Side-chain changes in a nanobody modelled against a YraN family protein

The target was the YraN family protein from Litorivivens sp.

Target sequence: MARKVRIISRNFRSRFGEIDLIGYHRQELVFFEVRFRRHQHYGGAAMSVDRRKQQRLLKTAQFYLTANPDAQTKPCRFDVLAITLDNSQLEYTWYKAAFTATDIYPDAF

Starting nanobody, numbered sequentially along the chain: EVQLVESGGGLVQPGGSLRLSCAASGGTIYSSRVGWFRQAPGKEREFVAAILWSFGYTAYADSVKGRFTISADNSKNTAYLQMNSLKPEDTAVYYCAKATVYSGADWGQGTLVTVSS

Predicted starting complex, target first:
Amino acid sequence: MARKVRIISRNFRSRFGEIDLIGYHRQELVFFEVRFRRHQHYGGAAMSVDRRKQQRLLKTAQFYLTANPDAQTKPCRFDVLAITLDNSQLEYTWYKAAFTATDIYPDAF
Amino acid sequence: EVQLVESGGGLVQPGGSLRLSCAASGGTIYSSRVGWFRQAPGKEREFVAAILWSFGYTAYADSVKGRFTISADNSKNTAYLQMNSLKPEDTAVYYCAKATVYSGADWGQGTLVTVSS
Repeated sequence: MARKVRIISRNFRSRFGEIDLIGYHRQELVFFEVRFRRHQHYGGAAMSVDRRKQQRLLKTAQFYLTANPDAQTKPCRFDVLAITLDNSQLEYTWYKAAFTATDIYPDAF
Repeated sequence: EVQLVESGGGLVQPGGSLRLSCAASGGTIYSSRVGWFRQAPGKEREFVAAILWSFGYTAYADSVKGRFTISADNSKNTAYLQMNSLKPEDTAVYYCAKATVYSGADWGQGTLVTVSS
């Protein structure tokens, strides 16, 4: 199945924030937010990345793109990887395109 | 250094349409935040619309939502603002801007849009 992700960076930091994982999936550059939980996911938790966190992630992603010109022509997205420890077993859920920053820095210019 | 050149402004009747262009050179707009701002005489410059093409994100001021559409053509390194259902209050000099990662923005020279009956 074409779910293979090639991870190219872990814990990428900028003065604006940190991105947990960066990788390629099907010609797209994906910026991952990894979330750890001890209990089952309660509804739309992947969609709960707050606006301040989204803005920090977007700025950090753009910092990555500035530092890595070869990546500047790829379509980009943000995903969430939710990891739950349930009955001593690790379960994960991959939420693709988990948020869209529809208010993309109107005041950031 | 990035250069931005706006074009497409002019005089139009209320209810009419215009398409503004912002051609960039010296750097790609694909992975950059590109926006349109406007300034009417005696008023502060205000946000109109922005695009971050690589993520497929757009944003609009409430006053233009539904009437204006921002887009980009990466092959031409050009951003566009399609302005429909124009009103007299849309009269302003329209500026294209490309945000930098660190601070500030690169700005175009502006193009005048006049909506008058």

All structures and binding effects described here were computed, not measured.

1. The first mutant combined F55L and Y57E in CDR2 and was predicted to bind far more weakly than the starting nanobody, which remained the parent sequence. Binder Phe55 had packed against target Phe31, Leu58, Leu65, Cys76 and Phe78, and binder Tyr57 against target Ala101. The mutant could not be placed reliably on the target. Shrinking one aromatic residue and replacing the other with a charge probably suited this nonpolar surface poorly, although the two effects could not be separated.

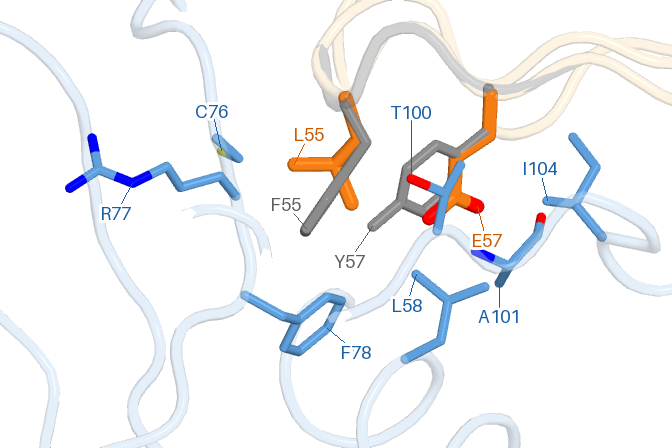
F55L and Y57E near target Leu58, Cys76, Phe78 and Ala101, with old side chains in gray, new ones in orange and target residues in blue. Here and below, any dashes link polar atoms that lie close in one sampled model; some don't hold up in repeat predictions, and the text doesn't count them.

2. With S31D in CDR1, predicted binding was sharply reduced, and the change was discarded. Binder Ser31 had rested against target Leu65, whereas the aspartate mutant had no dependable binding geometry. A carboxylate is costly to strip of water, and a neighbouring leucine would offer it little compensation.

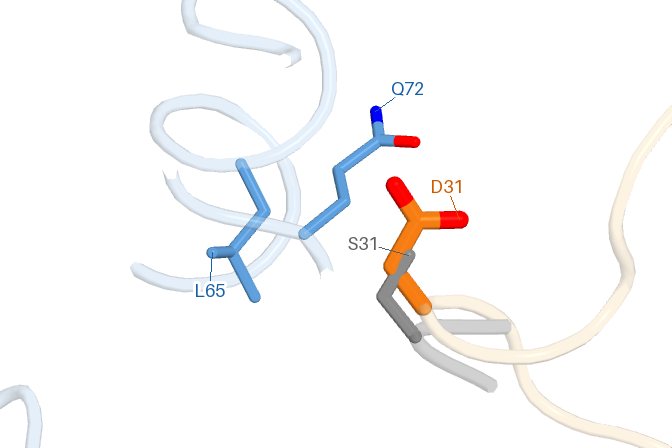
S31D beside target Leu65 and Gln72.

3. S32G in CDR1 and A99P in CDR3 were together predicted to destabilize the complex severely, and neither was kept. Binder Ser32 had only grazed target Gln62, while binder Ala99 had packed against target Phe109. No clear arrangement emerged for the mutant. Glycine loosens a backbone and proline restricts it, so either could have disturbed the loops.

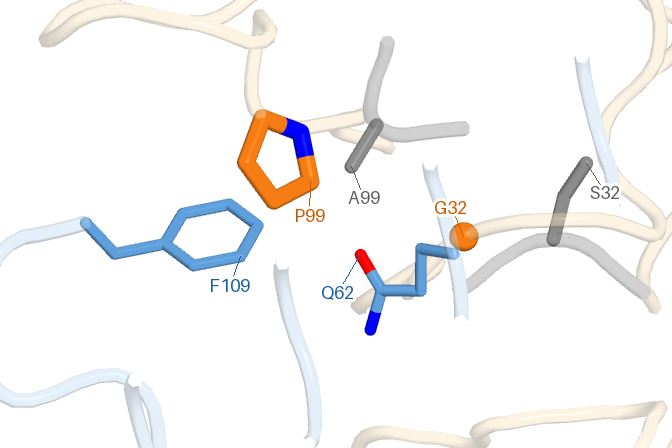
S32G and A99P with target Gln62 and Phe109.

4. V101L in CDR3 improved predicted binding, and this mutant became the parent sequence. The valine had made only glancing contact with target Phe16, Gln62 and Thr66. Leucine packed against target Phe16, Gln62 and Phe63, and a backbone hydrogen bond linked it to target Lys59. Its extra carbon and more distant branch point probably let it reach the aromatic rings, outweighing a lost contact between binder Tyr30 and target Thr73.

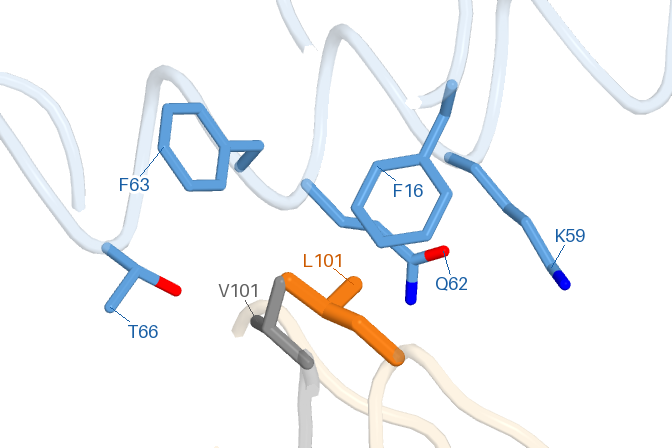
V101L among target Phe16, Lys59, Gln62, Phe63 and Thr66.

5. The CDR1 mutant S31Q was predicted to bind worse than the parent sequence and was set aside. Like the serine, glutamine made a backbone hydrogen bond to target Gln62 and packed against target Leu65. Elsewhere, binder Tyr30 gained contact with target Thr73 and Lys74, and binder Tyr57 with target Phe78. These contacts did not account for the decline.

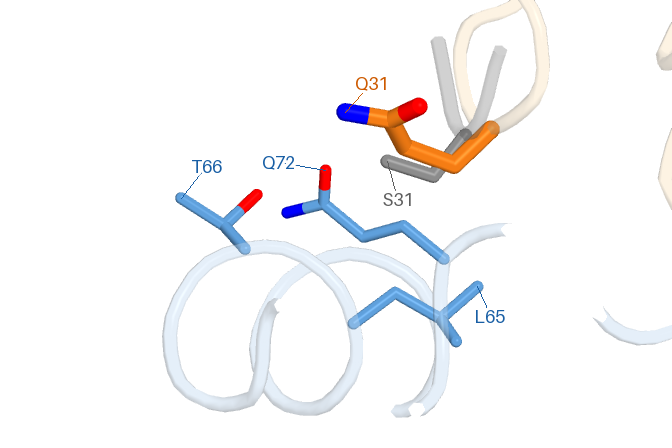
S31Q near target Leu65, Thr66 and Gln72.

6. When W53Y and Y57K were introduced into CDR2, the modelled interaction got weaker, so the parent sequence stood. Binder Trp53 had lain against target Thr73 and Lys74, but the smaller tyrosine found no steady partner. Binder Tyr57 had packed against target Ala101, Thr102 and Tyr105 and hydrogen-bonded to the Tyr105 backbone; lysine touched only target Thr100. Lost aromatic packing at either position could have explained the result.

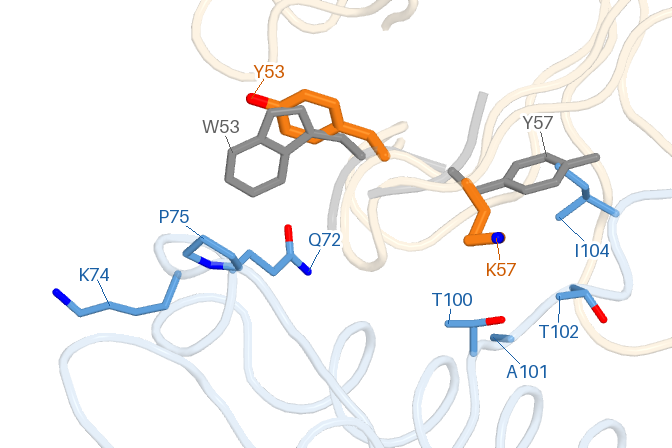
W53Y and Y57K with target Lys74, Pro75, Thr100, Ala101 and Thr102.

7. F55V in CDR2 greatly reduced predicted binding and was not retained. The phenylalanine ring had bridged target Leu58 and Leu65, which are helical, and target Phe31, Cys76 and Phe78, which lie in strands. With valine, no convincing complex was obtained. Because this change was made alone, it showed that nonpolar character was not enough here, and suggested that the size and shape of the ring mattered.

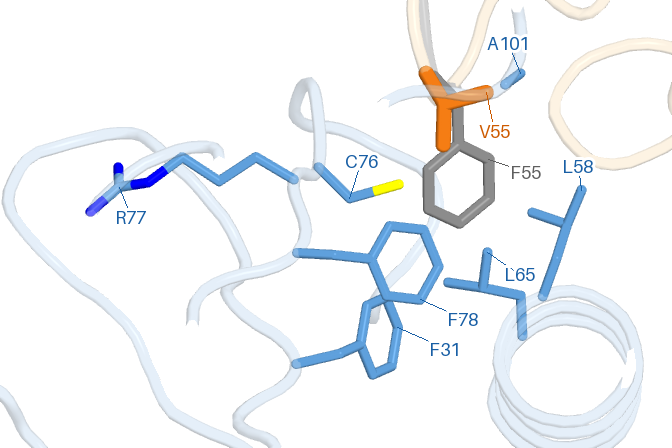
F55V among target Phe31, Leu58, Leu65, Cys76 and Phe78.

8. The mutant carrying S54W in CDR2 was predicted to bind much worse, and the change was dropped. Binder Ser54 had formed a backbone-to-backbone hydrogen bond with target Cys76, while the mutant's position on the target was uncertain. Such a bond requires the main chains to approach closely, which a bulky indole may have prevented.

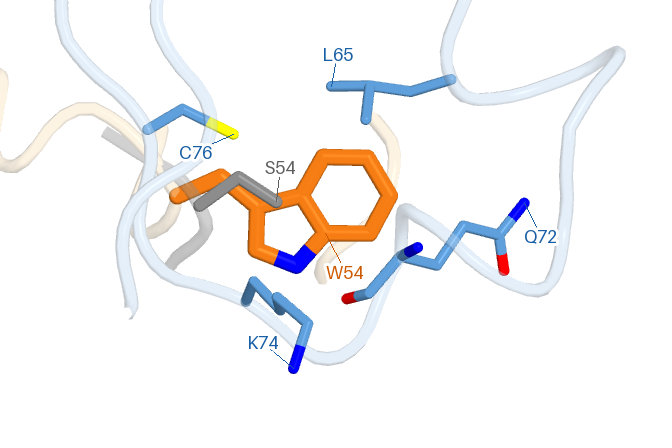
S54W near target Leu65, Gln72, Lys74 and Cys76.

9. Pairing Y30R in CDR1 with L101I in CDR3 made the modelled interaction much weaker, and neither change went forward. Where the tyrosine had packed against target Gln72, arginine also touched target Thr73 and hydrogen-bonded to the backbones of target Gln72 and Lys74. Binder Ser54 and Tyr57 gained contacts too. Isoleucine, however, kept target Phe16 and picked up Thr66 while losing Gln62, Phe63 and the backbone bond to Lys59. Branching close to the backbone may have shortened its reach, though the arginine could have shared the blame.

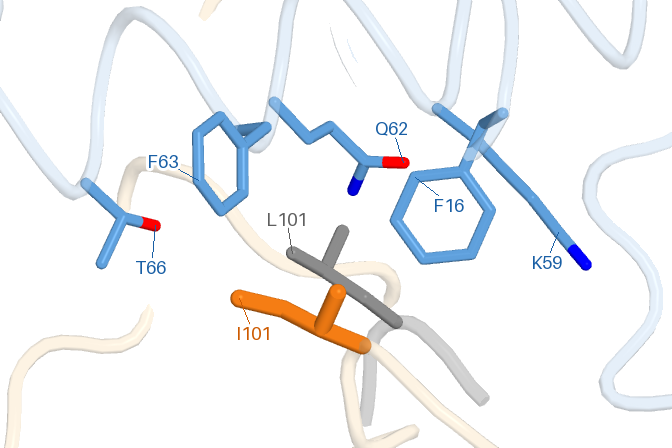
L101I with target Phe16, Lys59, Gln62, Phe63 and Thr66.

10. L52I and A59R, both in CDR2, left predicted binding essentially unchanged, and the parent sequence was kept. Binder residue 52 exchanged its contact with target Leu58 for one with target Tyr105. Alanine had only brushed target Asp107, whereas arginine packed against target Pro106 and hydrogen-bonded to its backbone. Binder Tyr30 also gained target Leu65, Thr73 and Lys74 as neighbours. The added contacts brought no net advantage, perhaps because the loss of Leu58 offset them.

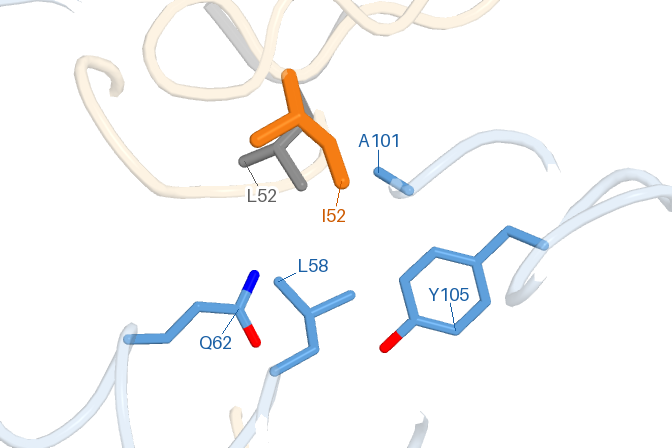
L52I near target Leu58, Gln62, Ala101 and Tyr105.

11. F55I and Y57P in CDR2 gave a mutant that was predicted to bind far more weakly and was discarded. It had no well-defined placement. Isoleucine lacked the flat ring that had met target Phe31 and Phe78 and their nonpolar neighbours. Proline removed the side chain that had spanned target Ala101, Thr102 and Tyr105, and may also have distorted the binder's backbone. Either loss might have sufficed.

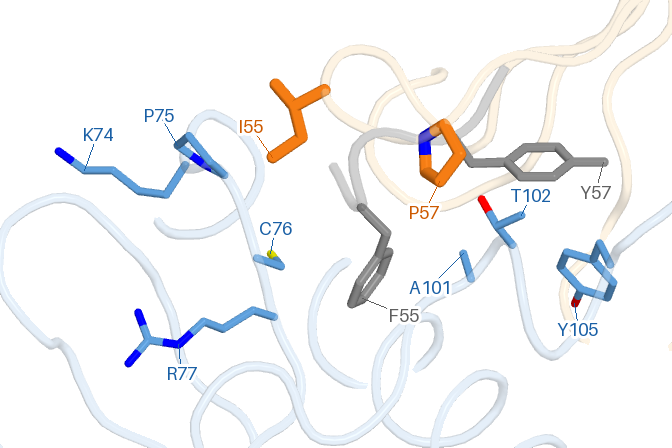
F55I and Y57P with target Cys76, Ala101, Thr102 and Tyr105.

12. F55D in CDR2, together with A105I in CDR3, was predicted to destabilize the complex greatly, and both were abandoned. Binder Ala105 had scarcely met target Phe109, and the mutant yielded no trustworthy geometry. An aspartate in the hydrophobic pocket around target Leu58, Leu65 and Phe78 was the likelier cause, since even valine had been poorly tolerated there, but the isoleucine was not tested separately.

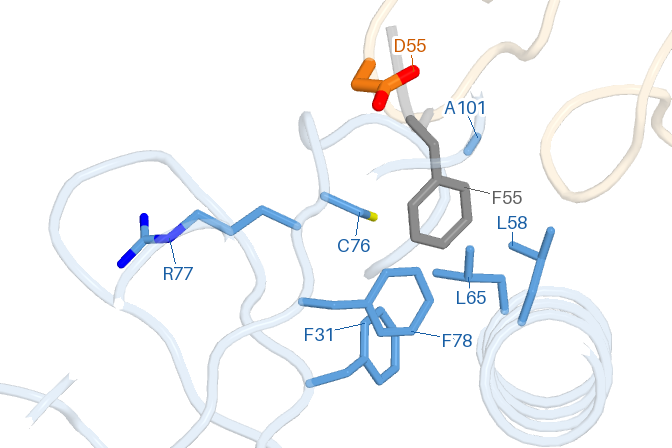
F55D among target Phe31, Leu58, Leu65, Cys76 and Phe78.

13. With S31Q in CDR1 and L52M in CDR2, the nanobody was predicted to bind more tightly, and both changes joined V101L in the parent sequence. Glutamine preserved the serine's contacts with target Gln62 and Leu65 and now added a hydrogen bond to target Thr66. Methionine reached both target Leu58 and Tyr105, whereas leucine had met only the former and isoleucine only the latter. Binder Phe55 also gained contact with target Ala61. Since S31Q alone had been unfavorable, the long, flexible methionine evidently made the difference, although it may have worked in concert with the glutamine.

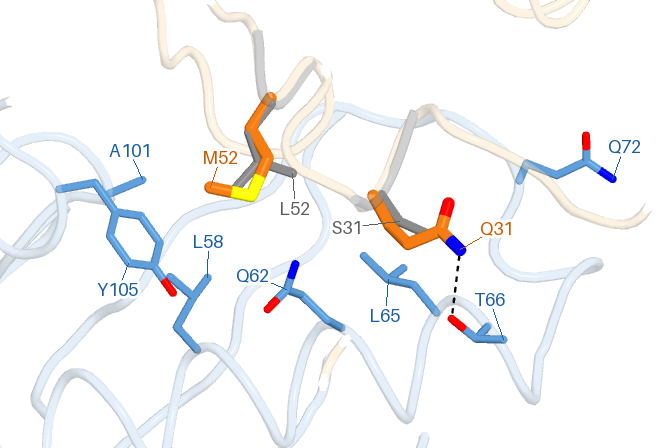
S31Q and L52M with target Leu58, Gln62, Leu65, Thr66 and Tyr105.

14. After F55Y in CDR2, predicted binding was drastically reduced, and phenylalanine was retained. Its ring had been surrounded by target Phe31, Leu58, Ala61, Leu65, Cys76 and Phe78, but the tyrosine mutant could not be positioned with any assurance. Only a hydroxyl distinguished the two, suggesting that the pocket lacked either room or a hydrogen-bonding partner for it.

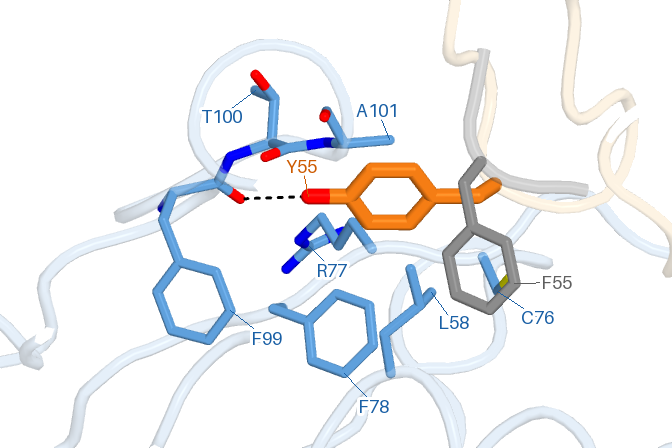
F55Y near target Leu58, Cys76, Arg77 and Phe78.

15. The combination of V34W in CDR1 and A99I in CDR3 was predicted to bind far worse and was not pursued. Target Phe109 had packed against binder Ala99 and lightly touched binder Val34. With both enlarged, no reliable complex remained. The added bulk may have filled the space used by the target's ring or disrupted the nanobody's own packing.

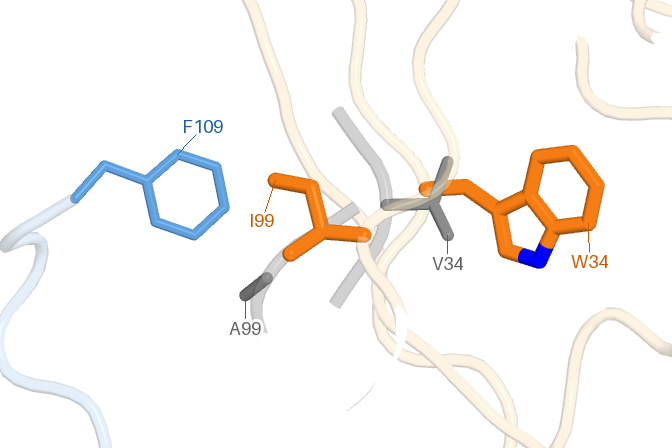
V34W and A99I beside target Phe109.

16. For F55M in CDR2, the modelled interaction became much weaker, leaving the parent sequence as it was. The ring's contacts with the pocket, from target Leu58 and Leu65 to Phe31 and Phe78, gave way to an uncertain binding mode. Methionine is large and nonpolar, but its flexible chain probably could not reproduce the broad, rigid face of phenylalanine.

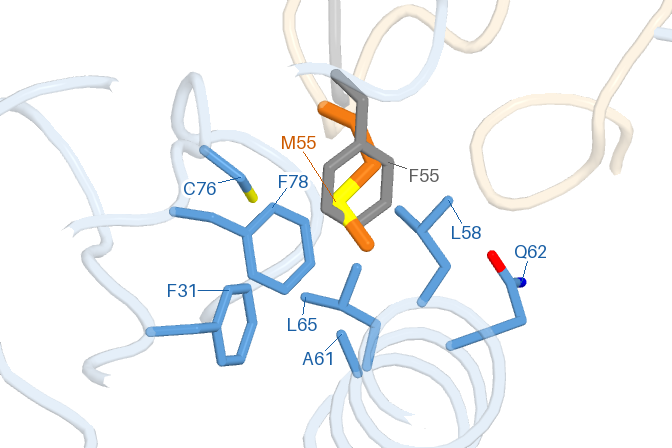
F55M among target Phe31, Leu58, Ala61, Leu65, Cys76 and Phe78.

17. Q31G in CDR1 and the reversion L101V in CDR3 reduced predicted binding substantially, and neither was adopted. Glycine kept the backbone bond to target Gln62 but lost the packing on target Leu65 and the hydrogen bond to Thr66. Valine still touched target Phe16, Gln62 and Phe63, without the backbone bond to Lys59. Binder Thr28 gained a hydrogen bond to target Gln72. Both shortened side chains may have contributed, and the earlier comparison had already favored leucine over valine.

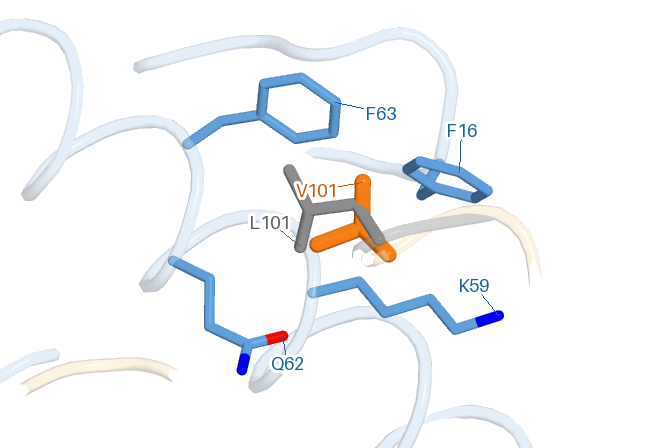
L101V with target Phe16, Lys59, Gln62 and Phe63.

18. G35L, at the end of CDR1, was predicted to destabilize the complex severely and was discarded. Binder Gly35 had made only marginal contact with target Phe109, and the mutant had no credible placement. The absence of a side chain may itself have been useful, leaving room for the target's ring or for neighbouring binder residues.

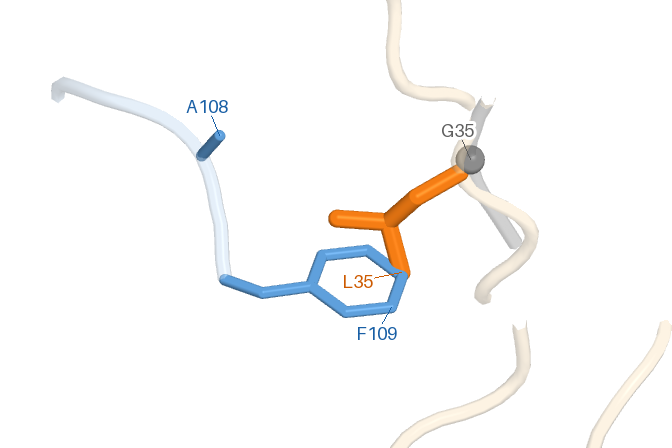
G35L near target Ala108 and Phe109.

19. Y30V in CDR1 and G56K in CDR2 improved predicted binding, and both were carried forward. Valine maintained the packing on target Gln72 but gave up the tyrosine's hydrogen bond to the backbone of target Leu65. Glycine had had no steady partner, whereas lysine formed a salt bridge with target Glu28 and packed against target Pro75. Binder Thr28 also gained packing and a hydrogen bond with target Gln72, and binder Phe55 reached target Gln62. The new charge pair was a plausible source of the gain, but neither change was tested alone.

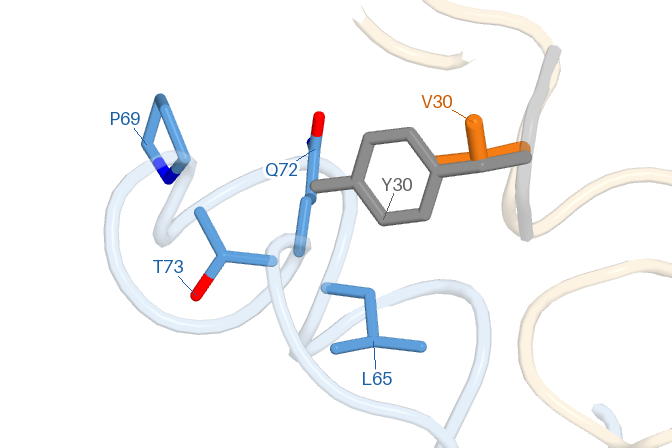
Y30V near target Leu65, Pro69, Gln72 and Thr73.

This last mutant was the best overall. It carried Y30V, S31Q, L52M, G56K and V101L, had a confidently modelled interface, and was predicted to bind far better than the starting nanobody.

Final sequence: EVQLVESGGGLVQPGGSLRLSCAASGGTIVQSRVGWFRQAPGKEREFVAAIMWSFKYTAYADSVKGRFTISADNSKNTAYLQMNSLKPEDTAVYYCAKATLYSGADWGQGTLVTVSS

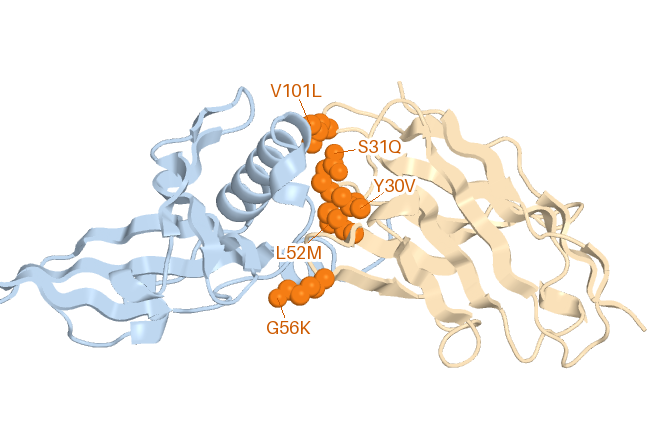
The whole final complex, with the target in pale blue, the binder in pale orange and side chains that differ from the start as orange spheres.

Against this target, the predictions favored phenylalanine at binder position 55, in the pocket lined by target Leu58, Ala61, Leu65, Cys76 and Phe78. Around it, they favored a small Ser54 bonded to the backbone of target Cys76, a flexible Met52 spanning target Leu58 and Tyr105, and aromatic Trp53 and Tyr57 lying against target residues 73–75 and Ala101, Thr102 and Tyr105, respectively. Leucine suited binder position 101, facing target Phe16 and Phe63. Target Phe109 was accommodated by binder Arg33, Phe37, Ala50 and Ala99, with Gly35 best left small. Polar side chains were favored where they had partners, though only as parts of paired changes: binder Gln31 with target Thr66, alongside Met52, and binder Lys56 with target Glu28, alongside Val30.

The predictions disfavored every replacement tried for binder Phe55, even tyrosine and methionine, as well as aspartate at position 31, bulk at position 54 or around target Phe109, and the mutants that introduced proline. Extra contacts elsewhere did not reliably improve predicted binding; the gains came with the central aromatic packing preserved and neighbouring side chains extended toward suitable partners.